The binder covered a surface of the ribonuclease P protein component from unclassified Ignavibacteria where a helix lay beside several strands, bordered by loops and rich in arginine and lysine. The starting design was a 64-residue minibinder with three helices and an acidic loop between the first two.

Target sequence: MAELGKKRQKRTSREVRGPERVRHTLGRADILRGRNNFQLVFKQGRKFEGTYLRCLFLADERLKFRWGARKAVGFTAPGALKRAVDRNRLKRLAREAYRLNKEIILPSMQSSPRPLALIFVYSNKVAHSPRFPTFSEIEQDMKRILQSVAQARLEGDK

Starting binder sequence: QSPFAKRFRRVLRKFSRLFANGDDDFDADDDGDDPDARLFDAFLNAFFDARDSGEPVLSLLDEE

Here is the predicted structure of the unmutated complex.
């Protein structure tokens, strides 16, 4: 039975095995879920901002992830966008930017045992802009945010 | 009552219902057409709007 309509199965039904899964994959285990996890991130997360993307970041031992994962990520779209295709496009751009750049935080993850949660949220200006940001603009924001996360983990409090 | 706090409370109440019977099924990367994904997007937007406007979002979270 094809589960293409279920978001949690999107990548597994498309042969996510192989080199891309090893380096740049983003599977079900990488997606943030769970009421307690969300509440922790909302209450205690730090905010980092780029031009188009915002991020809530939390590294905390109370975060509990499935399947041995040590990090989890979430993506949103601007609520003011009316069309599903536009919301899906923006989510895909942020997801791809993360998937291709998540190595930036790997050294800080190896030096710290605390589970990591990230939620990426588009700035409200994206919904009111005459044009969507390009992938390059989103990727530059993603790189800056991930560098800030890595720095904060190395500094402890920041 | 601030319109940011009013909107945030309304969306927070709806969003909290997603977890009432089992919070393990919802994830933060669902399709933009999925009603639960739409609610998550609305909640995060309302959260940031309230926080950016200076509302005590942590206290509002505790109310629900």
């Amino acid at each position: 039975m094809a589960e293409l309509g279920k978001k949690r199965q999107k990548r597994t039904s498309r042969e996510v095995r192989g080199p891309e899964r090893v380096r740049h994959t983003l599977g079900r285990a990488d997606i943030l879920r769970g009421r307690n996890n969300f509440q922790l991130v909302f209450k205690q997360g730090r905010k980092f901002e780029g031009t188009y993307l915002r991020c809530l970041f939390l590294a905390d031992e109370r975060l509990k992830f499935r399947w041995g994962a040590r990090k989890a990520v979430g993506f949103t779209a601007p609520g003011a966008l009316k069309r599903a295709v536009d919301r899906n496009r923006l989510k895909r751009l942020a997801r791809e930017a993360y998937r291709l750049n998540k190595e930036i935080i790997l050294p800080s993850m190896q030096s710290s045992p605390r589970p990591l949660a990230l939620i990426f949220v588009y700035s409200n200006k994206v919904a009111h802009s005459p044009r969507f940001p390009t992938f390059s603009e989103i990727e530059q924001d993603m790189k800056r945010i991930l560098q800030s996360v890595a720095q904060a983990r190395l500094e402890g409090d920041k | 009552q601030s319109p940011f706090a009013k909107r945030f409370r309304r969306v927070l109440r709806k969003f909290s219902r997603l977890f009432a019977n089992g919070d393990d099924d919802f994830d933060a990367d669902d399709d933009g057409d999925d009603p639960d994904a739409r609610l998550f997007d609305a909640f995060l937007n309302a959260f940031f709007d309230a926080r950016d406007s200076g509302e005590p979002v942590l206290s509002l979270l505790d109310e629900e």

All structures and effects described here were computed, and none was confirmed by experiment. Each variant was built on the current lead, initially the starting design, and compared with it. Changes always refer to binder residues.

F19→E replaced a phenylalanine in the first helix that rested against target R35 and F38. Against the current lead, the variant lost heavily on predicted affinity. It could not be placed reliably on the target. Glutamate might seem a natural partner for arginine, but the site probably needed a nonpolar surface beside the target's ring.

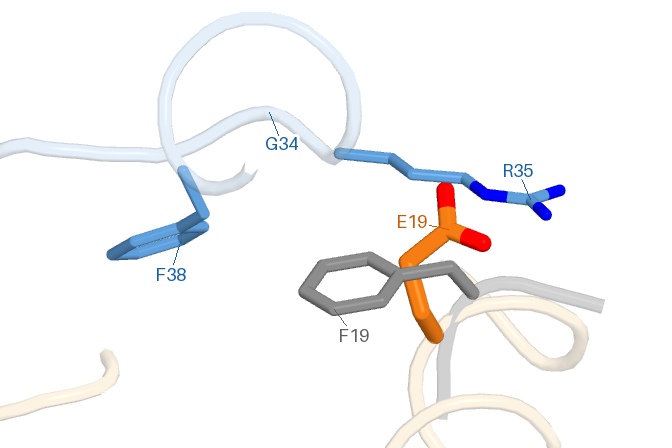
F19→E laid onto the earlier design's pose near target G34, R35 and F38, with the old side chain gray, the new one orange and target residues blue. Each close-up shows one of several predicted models, with close polar atoms joined by dashes; the discussion ignores those that don't recur across predictions.

D41→M removed a second-helix aspartate that lay against target T76 and A77, hydrogen-bonded to the A77 backbone and formed a salt bridge with K91. With this change, the current lead was predicted to remain the better binder. The variant's binding geometry was uncertain, but methionine could have reproduced neither polar interaction.

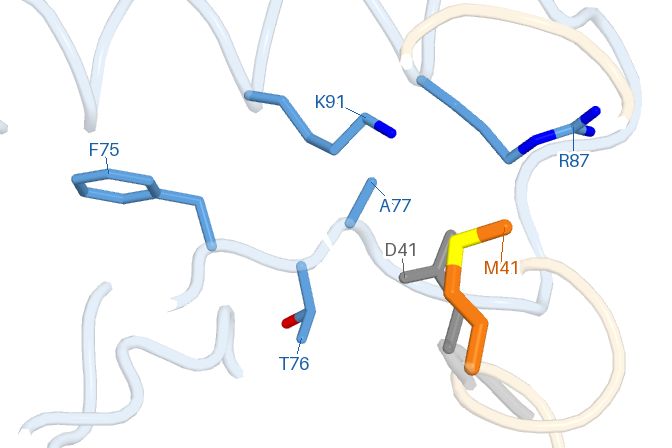
D41→M with target T76, A77, R87 and K91.

D31→N neutralized a loop aspartate that hydrogen-bonded to target N88. The modelled complex held about as tightly as that of the current lead, and the change was not kept. The asparagine only grazed target N88 and K91, suggesting that the exposed hydrogen bond had contributed little.

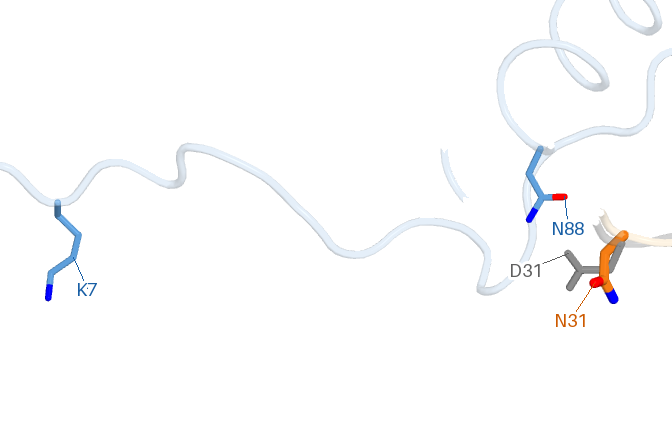
D31→N with target K7 and N88.

E64→L altered the binder's final residue, which had no lasting contact with the target. Incorporating it boosted predicted affinity, and the variant became the current lead. The leucine settled against target Q39 and F42, while its backbone hydrogen-bonded to R35. Nearby, the backbone of binder L61 gained a hydrogen bond to target Q39. A nonpolar side chain apparently fastened the loose tail to the target helix.

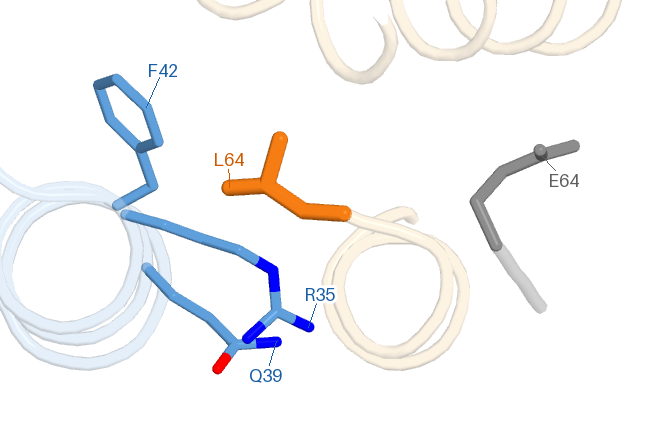
E64→L with target R35, Q39 and F42, the old binder laid onto the new pose.

L64→Q exchanged that leucine, with its contacts to target R35, Q39 and F42, for a polar residue of similar size. The computed outcome was a decline in binding. Glutamine found no stable partner, and the bond from binder L61 disappeared. Since glutamate had also stayed free, hydrophobic character seemed to be what held the tail down.

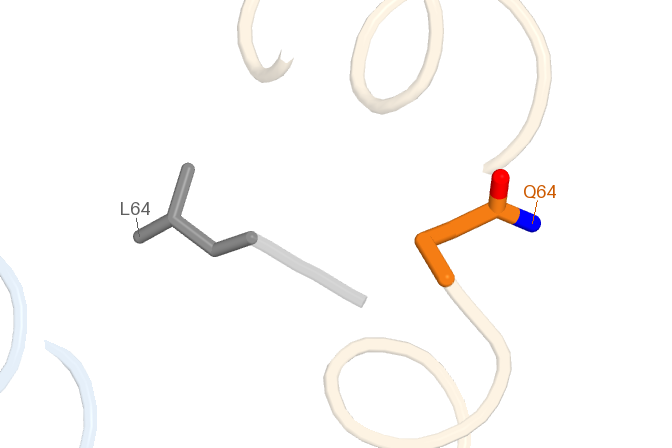
L64→Q, the old binder laid onto the new pose, with no target residue near enough to draw.

D24→A + D33→Y + L58→I combined two loop changes with one in the third helix. Binder D24 had touched target G34 and hydrogen-bonded with R35 and R66, whereas D33 had only brushed target A84 and R87, and L58 target F42 and K43. Under these changes, predicted binding was far worse. The new side chains made almost no contact, the binder moved, and its A28 lost a backbone bond to target L32. A loosened loop was a plausible cause, though no single change could be blamed.

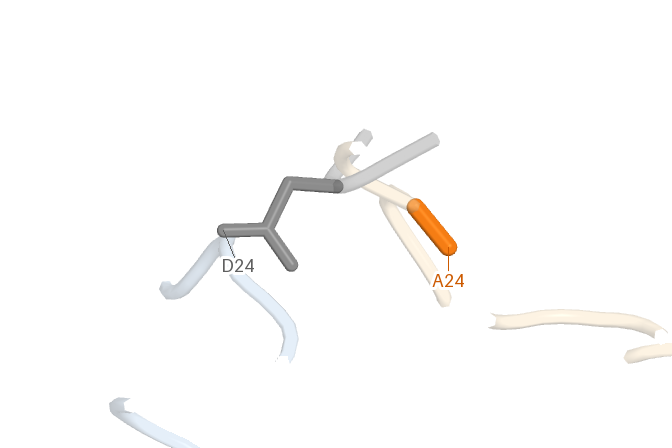
D24→A, the old binder laid onto the new pose, with no target residue near enough to draw.

F26→S took away a loop phenylalanine that leaned on target F38. The variant fell far behind the current lead in predicted affinity. Serine merely skimmed target R92, and the binder repositioned, losing contacts made by its F19 and D24. The ring had probably anchored the loop in a way that a small polar group could not.

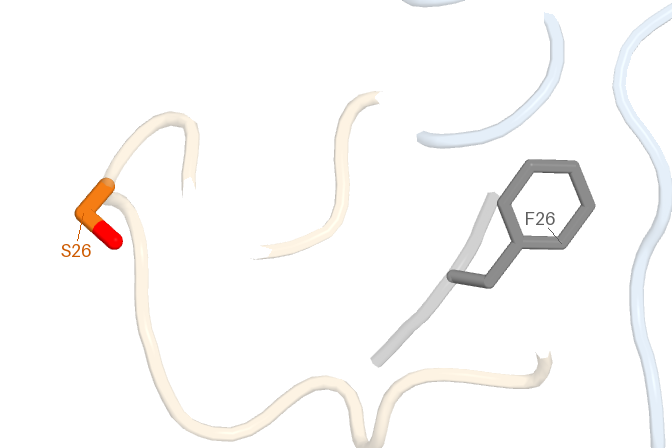
F26→S, the old binder laid onto the new pose, with no target residue near enough to draw.

A28→P + D41→H changed both the aspartate paired with target K91 and a loop alanine that nestled against target F38 and G74, forming backbone-to-backbone hydrogen bonds with L32 and F75. The current lead was expected to remain much the better binder. Histidine retained the contacts with target T76 and A77 but not the salt bridge. Proline, which lacks an amide hydrogen, lost the backbone pairing and bonded to target K91 instead. Either loss could have been costly.

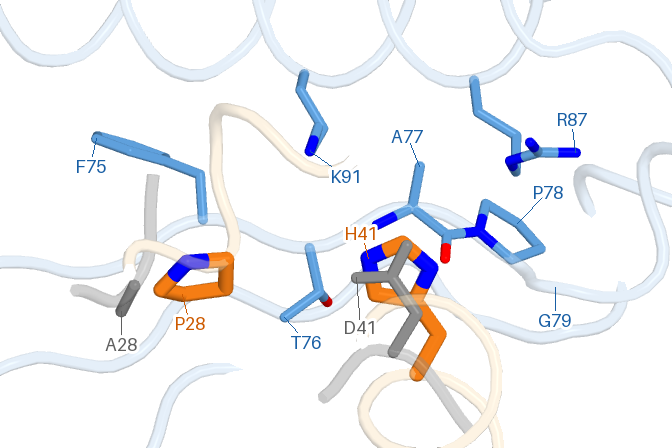
A28→P + D41→H with target F75, T76, A77, R87 and K91.

A28→G + P35→H + L64→R replaced the same backbone-paired alanine, a second-helix proline with no regular target contact, and the leucine beside target Q39 and F42. The complex was predicted to bind far less tightly than the current lead's, and no dependable arrangement emerged. Glycine may have made the loop too flexible, and arginine put a charge where leucine had been favored, but their effects were not separated.

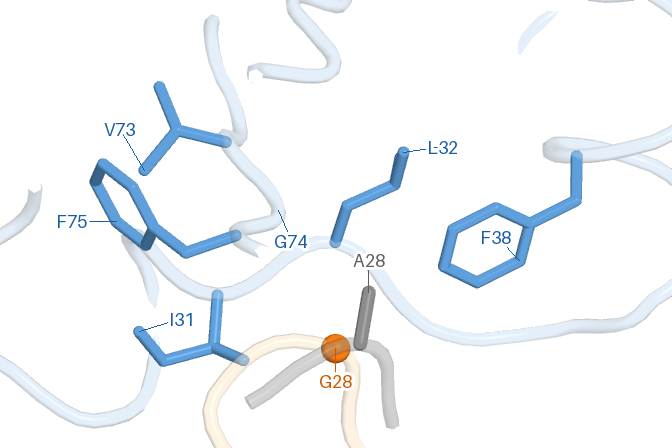
A28→G with target I31, L32, F38, G74 and F75.

D25→V + F47→K + D49→R removed a loop salt bridge to target R66, a second-helix ring lying on target F42 and L56, and a hydrogen bond to target N124. Incorporating them sharply reduced predicted affinity and left the binder's position unresolved. Together they made the binder more positive against an already basic surface and stripped away nonpolar contact, both likely penalties.

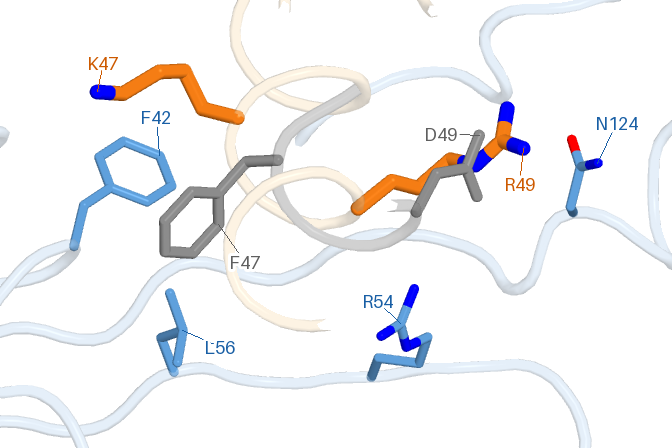
F47→K and D49→R with target F42, R54, L56 and N124.

R38→Q + F43→S + R51→Q all lay in the second helix. The binder's R38 and R51 had sat near like charges, target R87 and K47 respectively, and its F43 had touched target F42. The computed outcome was a steep decline. The glutamines stayed near the same partners, but serine made no lasting contact and the binder slid to a different position. Any relief of repulsion was perhaps outweighed by loss of the ring.

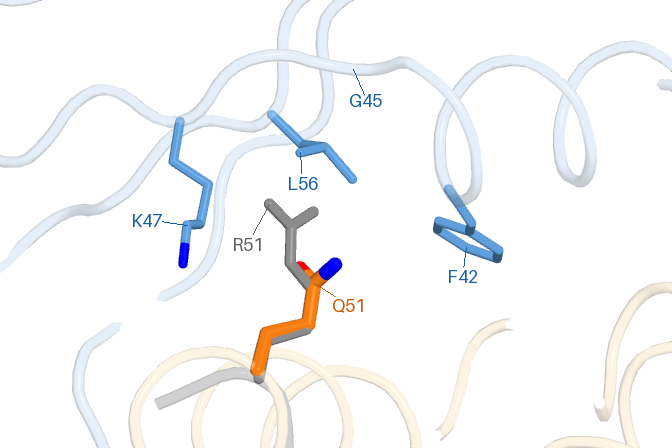
R51→Q with target F42, G45, K47 and L56.

D25→Y + L44→P + F48→K altered the aspartate paired with target R66 and two nonpolar residues of the second helix. Binder L44 had fitted among target F42, T76, I119 and V121, and binder F48 against target K47, R54, L56 and V121. Under these changes, modelled binding was much worse, with no trustworthy placement. Proline could have disrupted the helix, while lysine brought positive charge to a site flanked by basic residues.

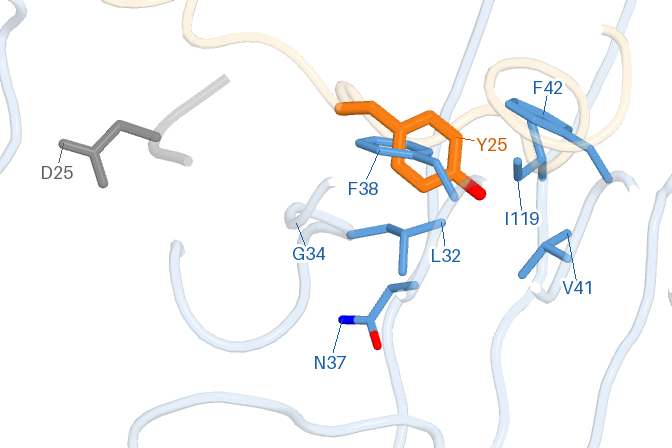
D25→Y laid onto the earlier design's pose, with target L32, G34, N37, F38, V41 and F42.

N45→D + F47→Y changed a second-helix asparagine that lightly touched the target around A77 to G79 and N124, and the ring lying on target F42 and L56. The variant won on predicted affinity and became the current lead. Aspartate hydrogen-bonded to the backbone of target G79. Tyrosine preserved the ring contacts and added a hydrogen bond to the backbone of target F42. Both plausibly helped by satisfying exposed backbone groups, although neither was tested alone. The binder's loop also adjusted, with D23 bonding to target G34 as D24 let go.

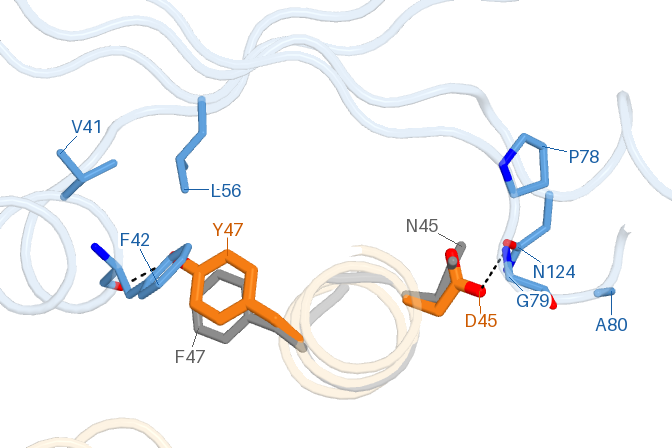
N45→D + F47→Y with target F42, L56, P78, G79 and N124.

A28→P + L44→A changed the alanine paired with the backbone of target L32 and F75, and the leucine among target F42, T76, I119 and V121. The current lead was predicted to remain by far the stronger binder. Proline touched only target I31, and the new alanine only target V121. The loop had again lost its backbone pairing, though this variant could not distinguish that loss from the shortened leucine.

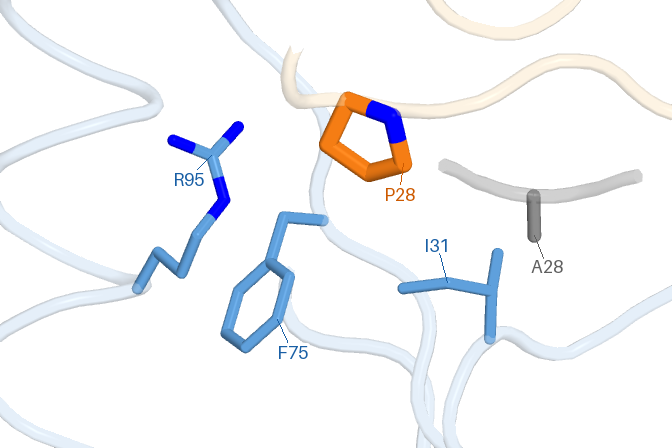
A28→P with target I31, F75 and R95, the old binder laid onto the new pose.

D49→E lengthened the second-helix aspartate that hydrogen-bonded to target N124. The complex was expected to bind about as tightly as the current lead's, and the lead stood. Glutamate kept the charge but lost the bond, which therefore seemed dispensable.

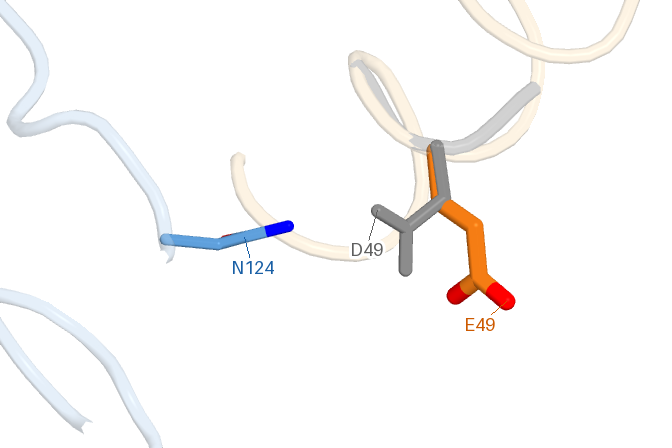
D49→E with target N124.

F26→Q + D41→E replaced the loop ring on target F38 and the aspartate engaging target T76, A77 and K91. Incorporating both greatly reduced predicted affinity. Neither new residue held on to the target, and the binder's position changed. Loss of the ring could have sufficed, as with serine, so the cost of the longer acid remained unknown.

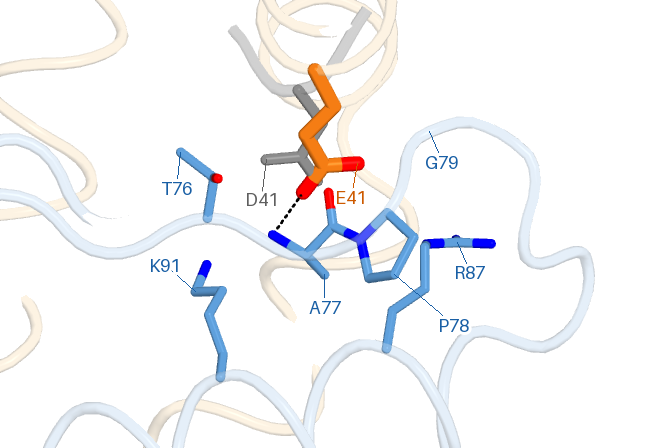
D41→E with target T76, A77, G79, R87 and K91.

A5→L + R7→D + D30→G changed two first-helix residues that had no persistent target contact, and a loop aspartate that touched target K7 and bonded through its backbone to target K91. The computed outcome was an improvement, and the variant became the current lead. The helix residues still stood clear, glycine kept the backbone bond, and binder D24 regained its contacts with target G34, R35 and R66 as D23 released its hold. Glycine may have eased the loop's fit, but the contacts did not reveal which change mattered.

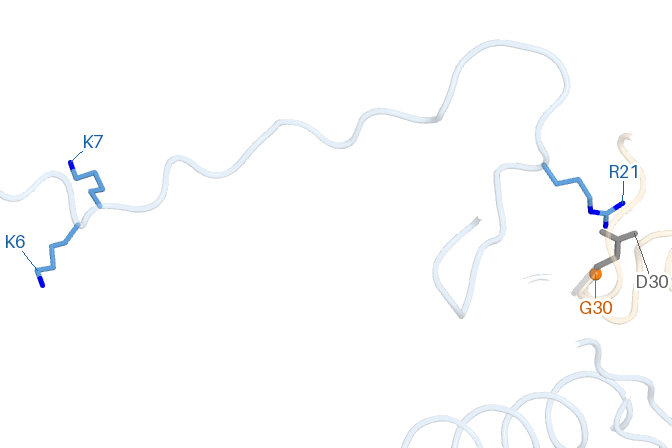
D30→G with target K6, K7 and R21.

D24→Q replaced the aspartate now touching target G34 and hydrogen-bonding with R35 and R66. Under this change, predicted binding was worse. Glutamine kept none of those contacts, suggesting that a short acid suited this basic corner better than a longer, neutral amide.

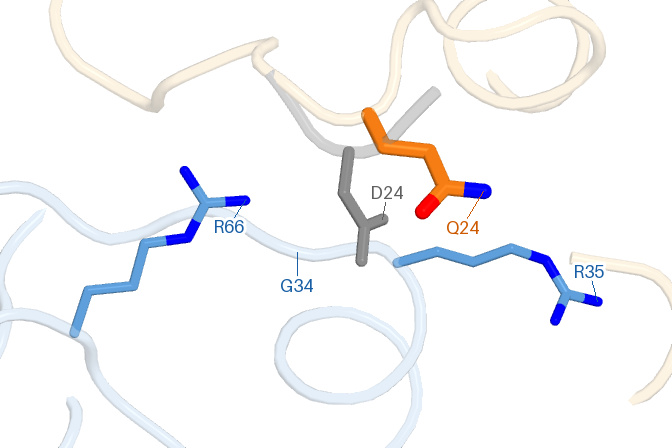
D24→Q with target G34, R35 and R66.

F19→L + L44→A trimmed the ring against target R35 and F38 and the leucine among target F42, T76, I119 and V121. The variant roughly tied with the current lead on predicted affinity and was not adopted. The new leucine kept both of the ring's partners, so binder position 19 apparently needed nonpolar character more than aromaticity. Alanine reached only target V121, while binder F40 gained contact with target F42, perhaps compensating; binder D24 lost its contacts. This tolerance pointed to proline as the likelier problem in A28→P + L44→A.

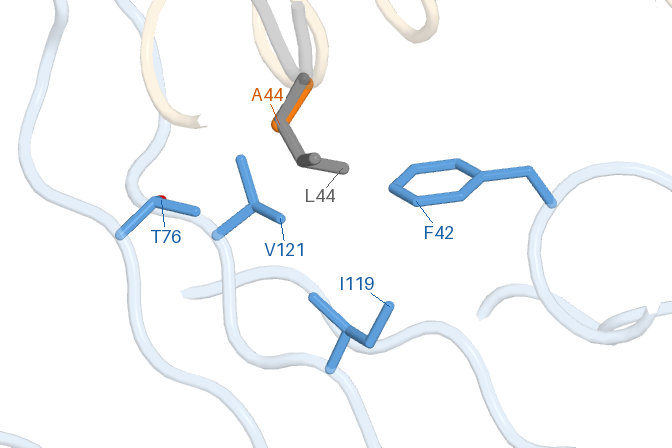
L44→A with target F42, T76, I119 and V121.

The best design overall thus carried A5→L + R7→D + D30→G + N45→D + F47→Y + E64→L. It was predicted to bind far better than the starting design, with a confidently modelled interface.

Final binder sequence: QSPFLKDFRRVLRKFSRLFANGDDDFDADGDGDDPDARLFDAFLDAYFDARDSGEPVLSLLDEL

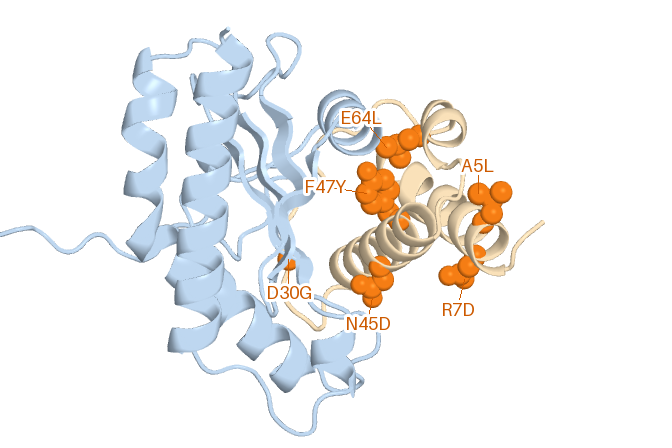
The whole final complex, with the target pale blue, the binder pale orange and side chains that differ from the start as orange spheres.

The predictions favored a binder that covered target F38, F42 and the neighboring strands with nonpolar side chains: phenylalanine at binder position 26, phenylalanine or leucine at 19, and leucine at 64. Binder F40, F43, Y47 and F48 completed that cover, although their individual contributions were not isolated, and L44 appeared to tolerate shortening. Around it, the predictions favored aspartate at binder positions 24 and 41, alanine at 28 with its backbone paired to target L32 and F75, and the combination of D45 and Y47 reaching the target's backbone. The side-chain hydrogen bonds of binder positions 31 and 49 seemed optional. The changes to avoid were polar or charged replacements for the nonpolar anchors and, on the evidence of combined changes only, proline at 28 or 44, glycine at 28, and added positive charge facing this basic surface.